# Designing an antibody Fv against ribosomal protein mL49

The target is large ribosomal subunit protein mL49 from Choanephora cucurbitarum: MLRHIAQSTFQSTKRFYSTPAYTISRTTNKGLPVYSEYKNGNTRLLTIIRRIQGDSNALAKDLVNDFPEAVVQVKPTTKHVVIKGNHVNEIKEWLISKGF

The starting antibody Fv is: VH: EVQLQESGPGLAKPSQTLSLTCSVTGSSSSLQKWNWIRKFPGNKLEYMGYIRYSGNTEYNPSLKSQISITRDTSKNHYYLQLNSVTTEDTATYYCARKVMKRAILDVWGTGTTVTVSS VL: DIVLTQSPASLPVSLGQRATISCRASKSLSLNGKNLLHWYQQKPGQPPKPLIYLASKLQSGVPARFSGSGSGTDFTLNIHPVEEEDAATYYCQHSVDPPRTFGGGTKLEIK

This is the structural model for those sequences.
Amino acid sequence: MLRHIAQSTFQSTKRFYSTPAYTISRTTNKGLPVYSEYKNGNTRLLTIIRRIQGDSNALAKDLVNDFPEAVVQVKPTTKHVVIKGNHVNEIKEWLISKGF
Amino acid sequence: EVQLQESGPGLAKPSQTLSLTCSVTGSSSSLQKWNWIRKFPGNKLEYMGYIRYSGNTEYNPSLKSQISITRDTSKNHYYLQLNSVTTEDTATYYCARKVMKRAILDVWGTGTTVTVSS
Amino acid sequence: DIVLTQSPASLPVSLGQRATISCRASKSLSLNGKNLLHWYQQKPGQPPKPLIYLASKLQSGVPARFSGSGSGTDFTLNIHPVEEEDAATYYCQHSVDPPRTFGGGTKLEIK
Repeated sequence: MLRHIAQSTFQSTKRFYSTPAYTISRTTNKGLPVYSEYKNGNTRLLTIIRRIQGDSNALAKDLVNDFPEAVVQVKPTTKHVVIKGNHVNEIKEWLISKGF
Repeated sequence: EVQLQESGPGLAKPSQTLSLTCSVTGSSSSLQKWNWIRKFPGNKLEYMGYIRYSGNTEYNPSLKSQISITRDTSKNHYYLQLNSVTTEDTATYYCARKVMKRAILDVWGTGTTVTVSS
Repeated sequence: DIVLTQSPASLPVSLGQRATISCRASKSLSLNGKNLLHWYQQKPGQPPKPLIYLASKLQSGVPARFSGSGSGTDFTLNIHPVEEEDAATYYCQHSVDPPRTFGGGTKLEIK
């Protein structure tokens, strides 16, 4: 039976055949951990990538290489990758294209 | 191959709302932005704004009170609405695609000329 | 708003010579070590076509006689050797912040 979940899981697991600098764990519902967040009373919108294992700075570098106009920050405490603006859908599609 | 084509009224009167359509054929993705640009008499280009597949928009602040960019994803159409036009809105209007990796408007429509006169 | 000032406004040039077009920004266009400055060509009766992205990278299908250089606030488009088909208006554009403004254009004319 053909399903999106099976294809997404397959793509996520089949891209790694060496030790990657980072990985991203999907949620228990097989969703990518990319969320929007409002700051300063809803005047600043951010996109946040969570559940990053390994080098979050490497993820941020890959992101700016593929999205040269992106304003990206790695949170020092949580190691989450934060992008200015609402880009949830674009970041999810990009992560899928990277094999996650 | 992606192709873009604008359509519009050709002629509008001052104070009317200008409505234009960008028809897109070929493959597209949420990693692309659909932009509107206009060229005035005298060859000056003005960036007007974009819409993403998600519906999120960015507008030129100078147009923010007049402009609306929307989309119909089932038709792969993108719409420009410009309220309360004046003769200074006479221009050739283009839609154009921006791809994420190159940060450049890589595919343009052929343009549609709109003249605003009484 | 970031202002892009192109010079010259009109550039007459002979076939086979070098054309040099300048774009100066009122604010640095550098972000993440990249210069967010792009060049377009527009021939009469046609829409603009992309030439150069990120200051110096050649768009697919663009001849190698086109090149871009510069950083920060000062950028240059070079065409060498100039060919008949290069008669057009050339525009720079930045994509740092909204509005993503264009330069005023440079009209290249073949003498």

The site has two parts. One runs from helical V64, N65 and D66 through the F67–A70 loop to V71 in a strand. The other comprises loop residues N86 and H87 and helical N89, E90, E93 and W94.

Binder residues carry H: or L: for the heavy or light chain, and target residues have no prefix. Numbering is sequential along each chain. All structures and outcomes here are computed predictions, with no experiment behind them. Each step is compared with the current lead, initially the starting Fv.

## Step 1: L:L36K

What happens when this CDR-L1 leucine becomes lysine?

Result: The substitution is predicted to be strongly damaging. The leucine rests against P68 and E69, while the variant cannot be placed reliably. Lysine might seem to suit the glutamate, but the position probably needs a nonpolar surface against the proline ring.

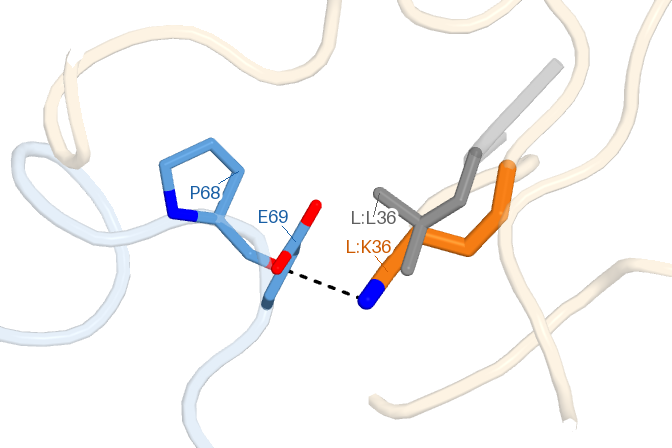
L:L36K beside P68 and E69, with the old side chain gray, the new one orange and target residues blue. Throughout, dashed lines are the polar contacts of just the one model drawn; a bond that most other predictions lack is treated as absent in the text.

## Step 2: H:S30K + H:M100I + L:S95V

How does the Fv respond to changes across CDR-H1, CDR-H3 and CDR-L3?

Result: This combination is predicted to be severely damaging, leaving no dependable pose. In the current lead, H:S30 hydrogen-bonds to E93, H:M100 lies against F67, and L:S95 hydrogen-bonds to E69. Valine lacks the hydroxyl for that last bond, but no single substitution can be blamed.

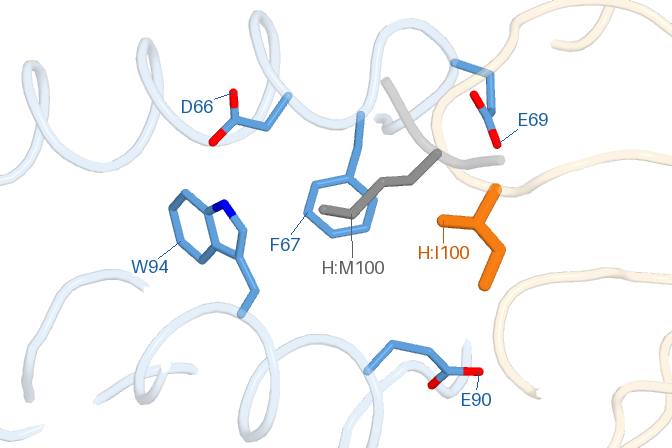
H:M100I with D66, F67, E69, E90 and W94.

## Step 3: H:S29I

What does a branched, nonpolar side chain do here in CDR-H1?

Result: It is predicted to be tolerated, with essentially no change. Neither residue makes lasting contact with the target, which may explain the indifference. H:R52 gains packing against H87, but the substitution is not kept.

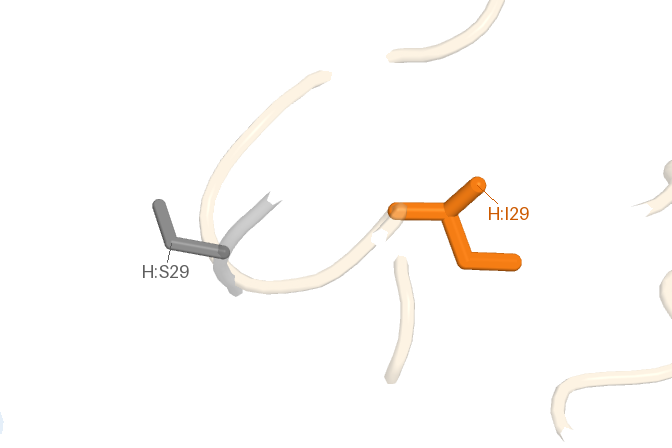
H:S29I, with the old binder laid onto the new pose and no target residue near enough to draw.

## Step 4: H:M100F + L:L31G + L:R100K

What follows from pairing an aromatic CDR-H3 residue with these light-chain substitutions?

Result: The set is predicted to be damaging. H:F100 touches D66 as well as F67, but glycine gives up the packing of L:L31 against E69 and V71. L:K100, like the arginine, only grazes E69. Hydrogen bonds from H:R52 to the N86 backbone and from L:K34 to N65 also disappear. The individual contributions cannot be separated.

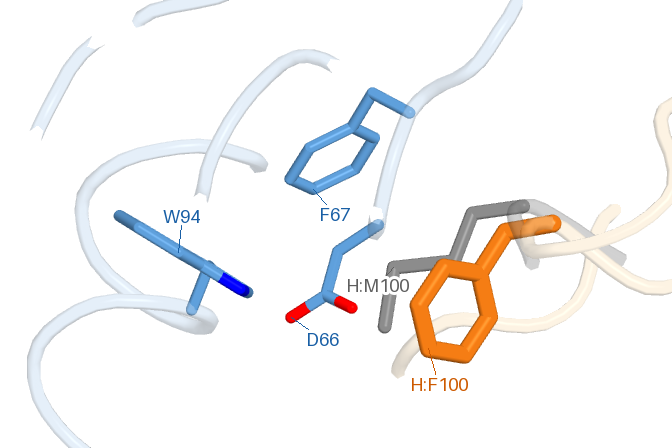
H:M100F with D66, F67 and W94.

## Step 5: H:K33R + H:R52E + H:M100A

How do these substitutions across the heavy-chain CDRs fare?

Result: They are predicted to be strongly damaging, and no reliable complex emerges. In the current lead, H:K33 forms a salt bridge with E69. H:R52 forms one with E90 and hydrogen-bonds to H87 and the N86 backbone. Glutamate there could repel E90, while alanine at H:100 offers F67 little surface. Either could contribute.

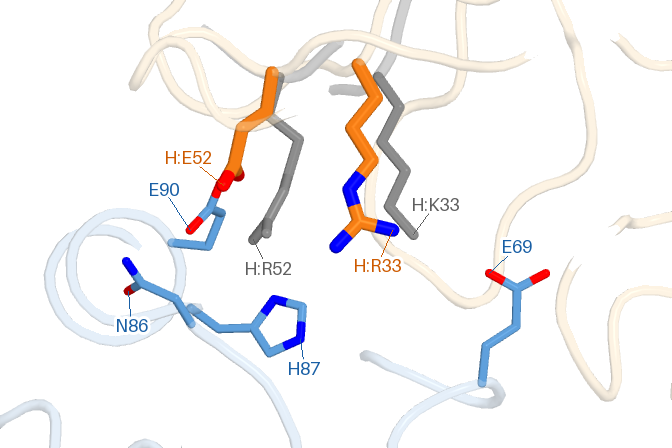
H:R52E and H:K33R with E69, N86, H87 and E90, the variant laid onto the earlier design's pose.

## Step 6: H:S54G

What is the effect of removing this CDR-H2 side chain?

Result: The change is predicted to be tolerated, without benefit, and is not adopted. Serine only brushes N89 and E90, and glycine brushes N89. The H:K33–E69 salt bridge and L:K34–N65 hydrogen bond vanish without evident cost, suggesting that neither is essential.

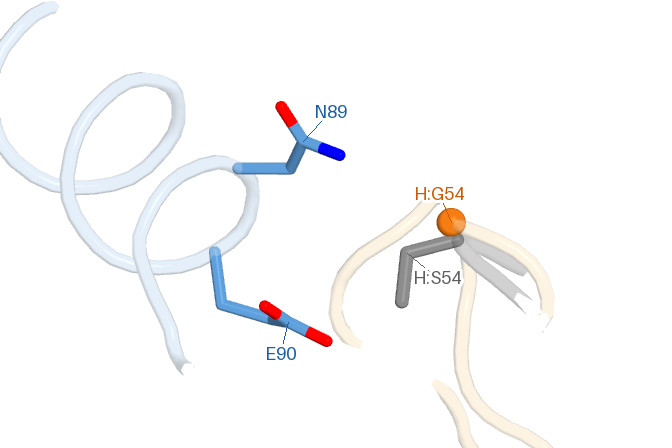
H:S54G with N89 and E90.

## Step 7: L:S95H

How does histidine compare with serine in CDR-L3?

Result: Histidine is predicted to be damaging. Serine sits against E69 and hydrogen-bonds to it, whereas histidine hardly reaches it. A small hydroxyl donor seems to fit here, consistent with the poor showing of the valine-containing variant in step 2.

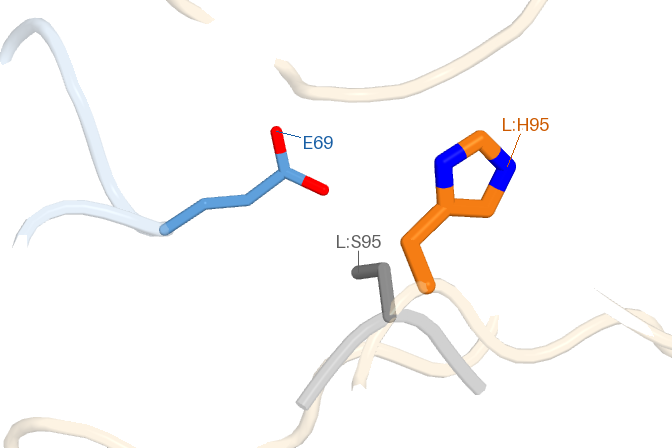
L:S95H with E69.

## Step 8: H:S30H + H:R52Y + L:H38R

What comes of adding rings to the heavy chain and an arginine to CDR-L1?

Result: Together they are predicted to be damaging. The pose shifts. H:H30 packs against E93 without serine's hydrogen bond, and H:Y52 retains packing against E90 but none of arginine's polar contacts. L:R38 gains a salt bridge to E69, which histidine scarcely touched. However, H:K98 and L:L31 lose their interactions with E69, and H:K33 switches from E69 to E90. New salt bridges need not compensate for a rearranged interface.

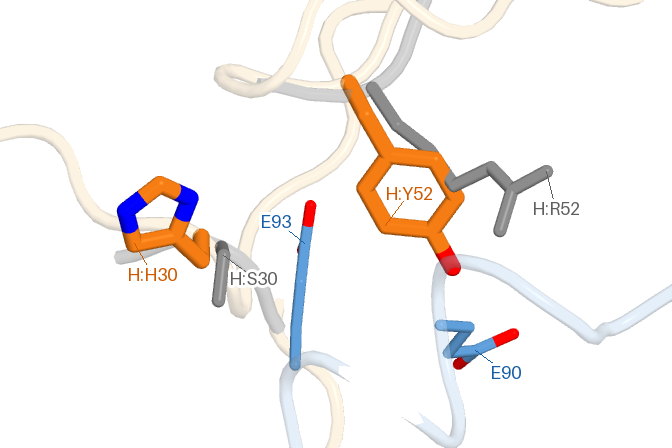
H:R52Y and H:S30H with E90 and E93, the old binder laid onto the new pose.

## Step 9: L:N32I

What if this CDR-L1 asparagine becomes isoleucine?

Result: Isoleucine is predicted to be highly damaging, with no trustworthy placement on the target. Asparagine touches V64 and hydrogen-bonds to the A70 backbone. A hydrocarbon side chain might suit V64, but it cannot satisfy a backbone polar group, which probably matters more.

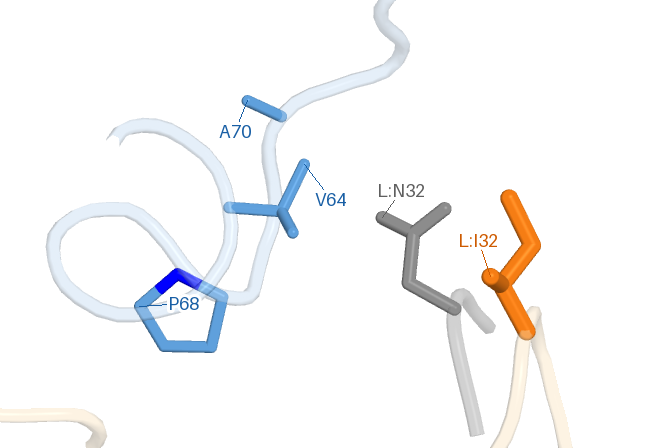
L:N32I with V64, P68 and A70, the variant laid onto the earlier design's pose.

## Step 10: L:L31F

How does phenylalanine fare at the neighboring position?

Result: It is predicted to be severely damaging. Leucine nestles against E69 and V71, whereas the variant has no reliable pose. The rigid ring may be too bulky. Glycine also appeared in a poorer design, so a medium-sized aliphatic residue seems the best fit.

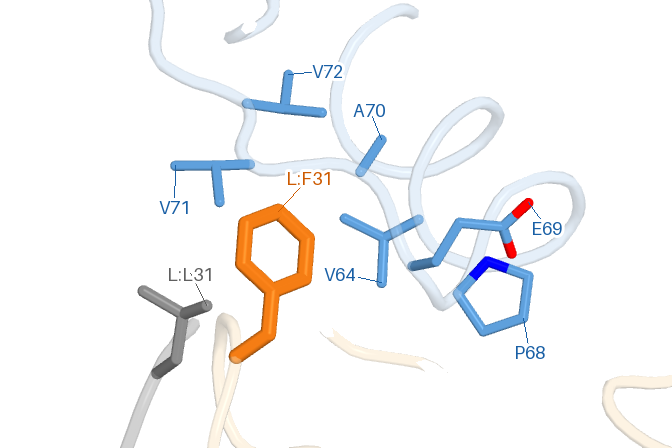
L:L31F with V64, P68, E69, A70, V71 and V72.

## Step 11: H:M100F

What does this CDR-H3 substitution do alone?

Result: By itself it is predicted to be damaging. Phenylalanine keeps contact with F67 and reaches W94, while the H:K33–E69 and L:K34–N65 interactions are lost. Those same losses were harmless in step 6, so the contacts do not explain the result. Methionine's flexibility may simply allow a better fit.

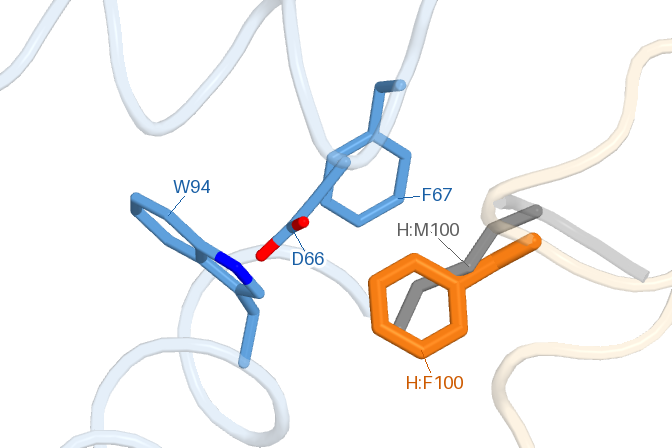
H:M100F with D66, F67 and W94.

## Step 12: H:R52E + H:M100A + L:P98S

What happens when these heavy-chain substitutions accompany a CDR-L3 serine?

Result: The combination is predicted to be strongly damaging, and its pose is uncertain. L:P98 has no persistent target contact. The pair shared with step 5 is the likelier cause, since it removes both the positive charge facing E90 and most of the side chain against F67.

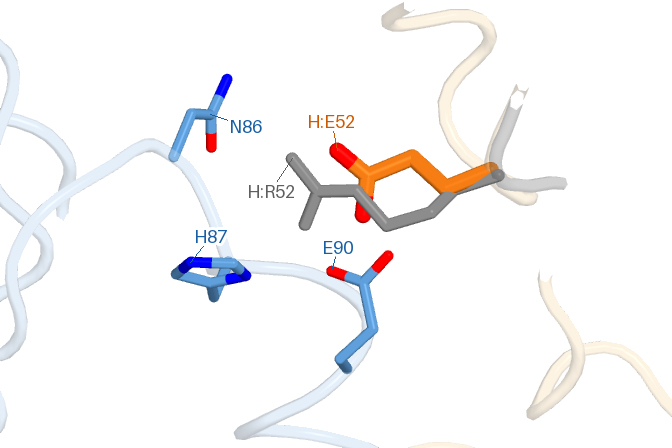
H:R52E with N86, H87 and E90, the variant laid onto the earlier design's pose.

## Step 13: H:S30P

How does proline behave at this CDR-H1 position?

Result: Proline is predicted to be advantageous, and this variant becomes the current lead. Packing against E93 replaces the hydrogen bond. Histidine also packed there in step 8, so that contact alone may not explain the gain. Proline could be steadying the loop in a useful shape.

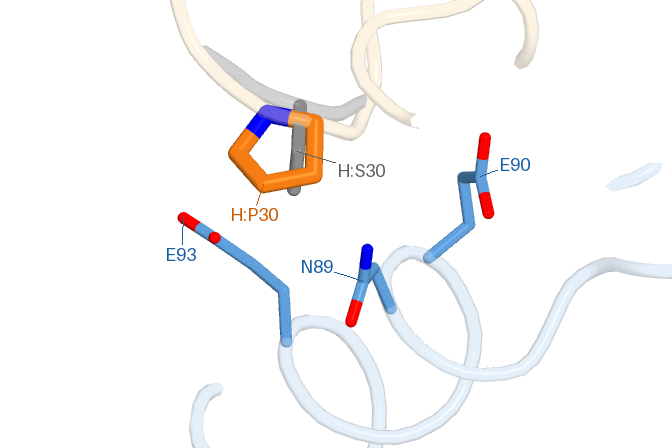
H:S30P with N89, E90 and E93.

## Step 14: H:K33Y

What follows when tyrosine replaces this CDR-H1 lysine?

Result: The substitution is predicted to be advantageous and joins H:S30P in the current lead. By now lysine only skims E69, so there is little to lose. Tyrosine has no stable target contact, but H:K101 gains a backbone-to-backbone hydrogen bond with D66. The benefit may be indirect, through the positioning of CDR-H3.

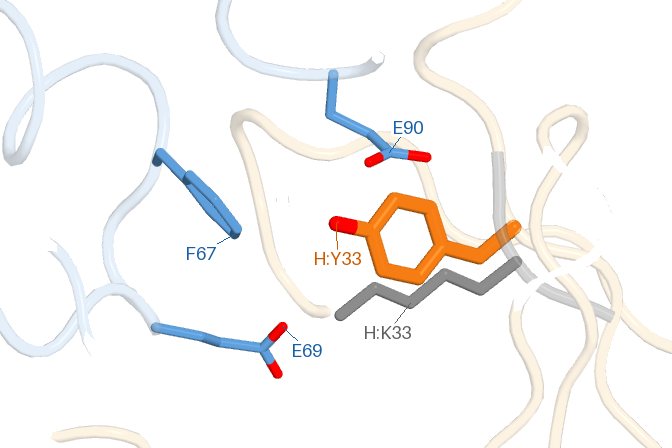
H:K33Y with F67, E69 and E90.

## Step 15: H:Y53L + H:N56V + L:K34F

What do these nonpolar substitutions in CDR-H2 and CDR-L1 produce?

Result: The set is predicted to be advantageous and is carried forward. H:53 makes no sustained contact before or after. H:V56 packs against N86, whose backbone the asparagine hydrogen-bonded. L:F34 lies against N65 and P68, giving up lysine's hydrogen bond to N65.

Elsewhere, L:N32 gains a hydrogen bond to the P68 backbone and H:R52 packs against H87, while H:K101 loses its new backbone bond and L:L31 leaves V71. An aromatic ring plausibly suits P68, but the credit belongs to the group.

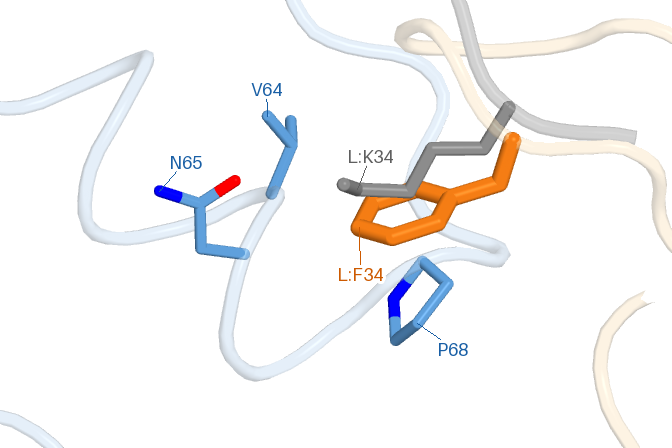
L:K34F with V64, N65 and P68.

## The final design

The best design carries H:S30P + H:K33Y + H:Y53L + H:N56V + L:K34F. It is predicted to be far better than the start, with a confidently modelled interface.

Its sequence is: VH: EVQLQESGPGLAKPSQTLSLTCSVTGSSSPLQYWNWIRKFPGNKLEYMGYIRLSGVTEYNPSLKSQISITRDTSKNHYYLQLNSVTTEDTATYYCARKVMKRAILDVWGTGTTVTVSS VL: DIVLTQSPASLPVSLGQRATISCRASKSLSLNGFNLLHWYQQKPGQPPKPLIYLASKLQSGVPARFSGSGSGTDFTLNIHPVEEEDAATYYCQHSVDPPRTFGGGTKLEIK

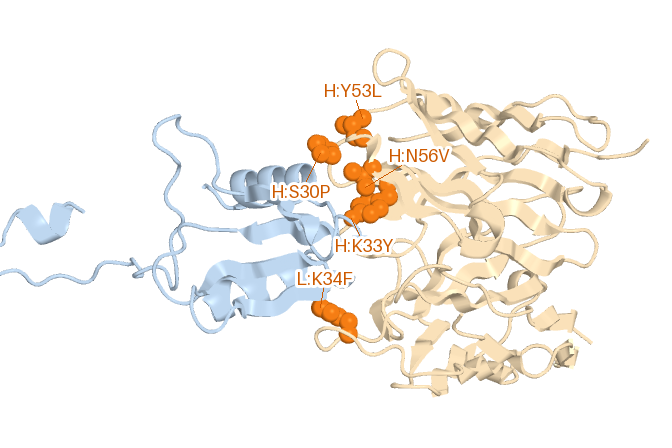
The final complex, with the target pale blue, the binder pale orange and side chains that differ from the start as orange spheres.

## What this target wants from a binder

The predictions favor positive charges facing the acidic residues: H:R52 at E90, H:K101 at D66, and H:K98 and L:R100 at E69. They also favor small polar side chains at L:S95, bonding to E69, and L:N32, bonding to the target loop's backbone.

Nonpolar packing appears to depend on shape, with leucines at L:31 and L:36 against the P68–E69 stretch and methionine at H:100 against F67. Proline at H:30 and tyrosine at H:33 each help individually, while L:F34, H:L53 and H:V56 are supported only together.

The models argue against charge at L:36, isoleucine at L:32, and rings at L:31, L:95 or H:100. Glutamate at H:52 combined with alanine at H:100 is also best avoided.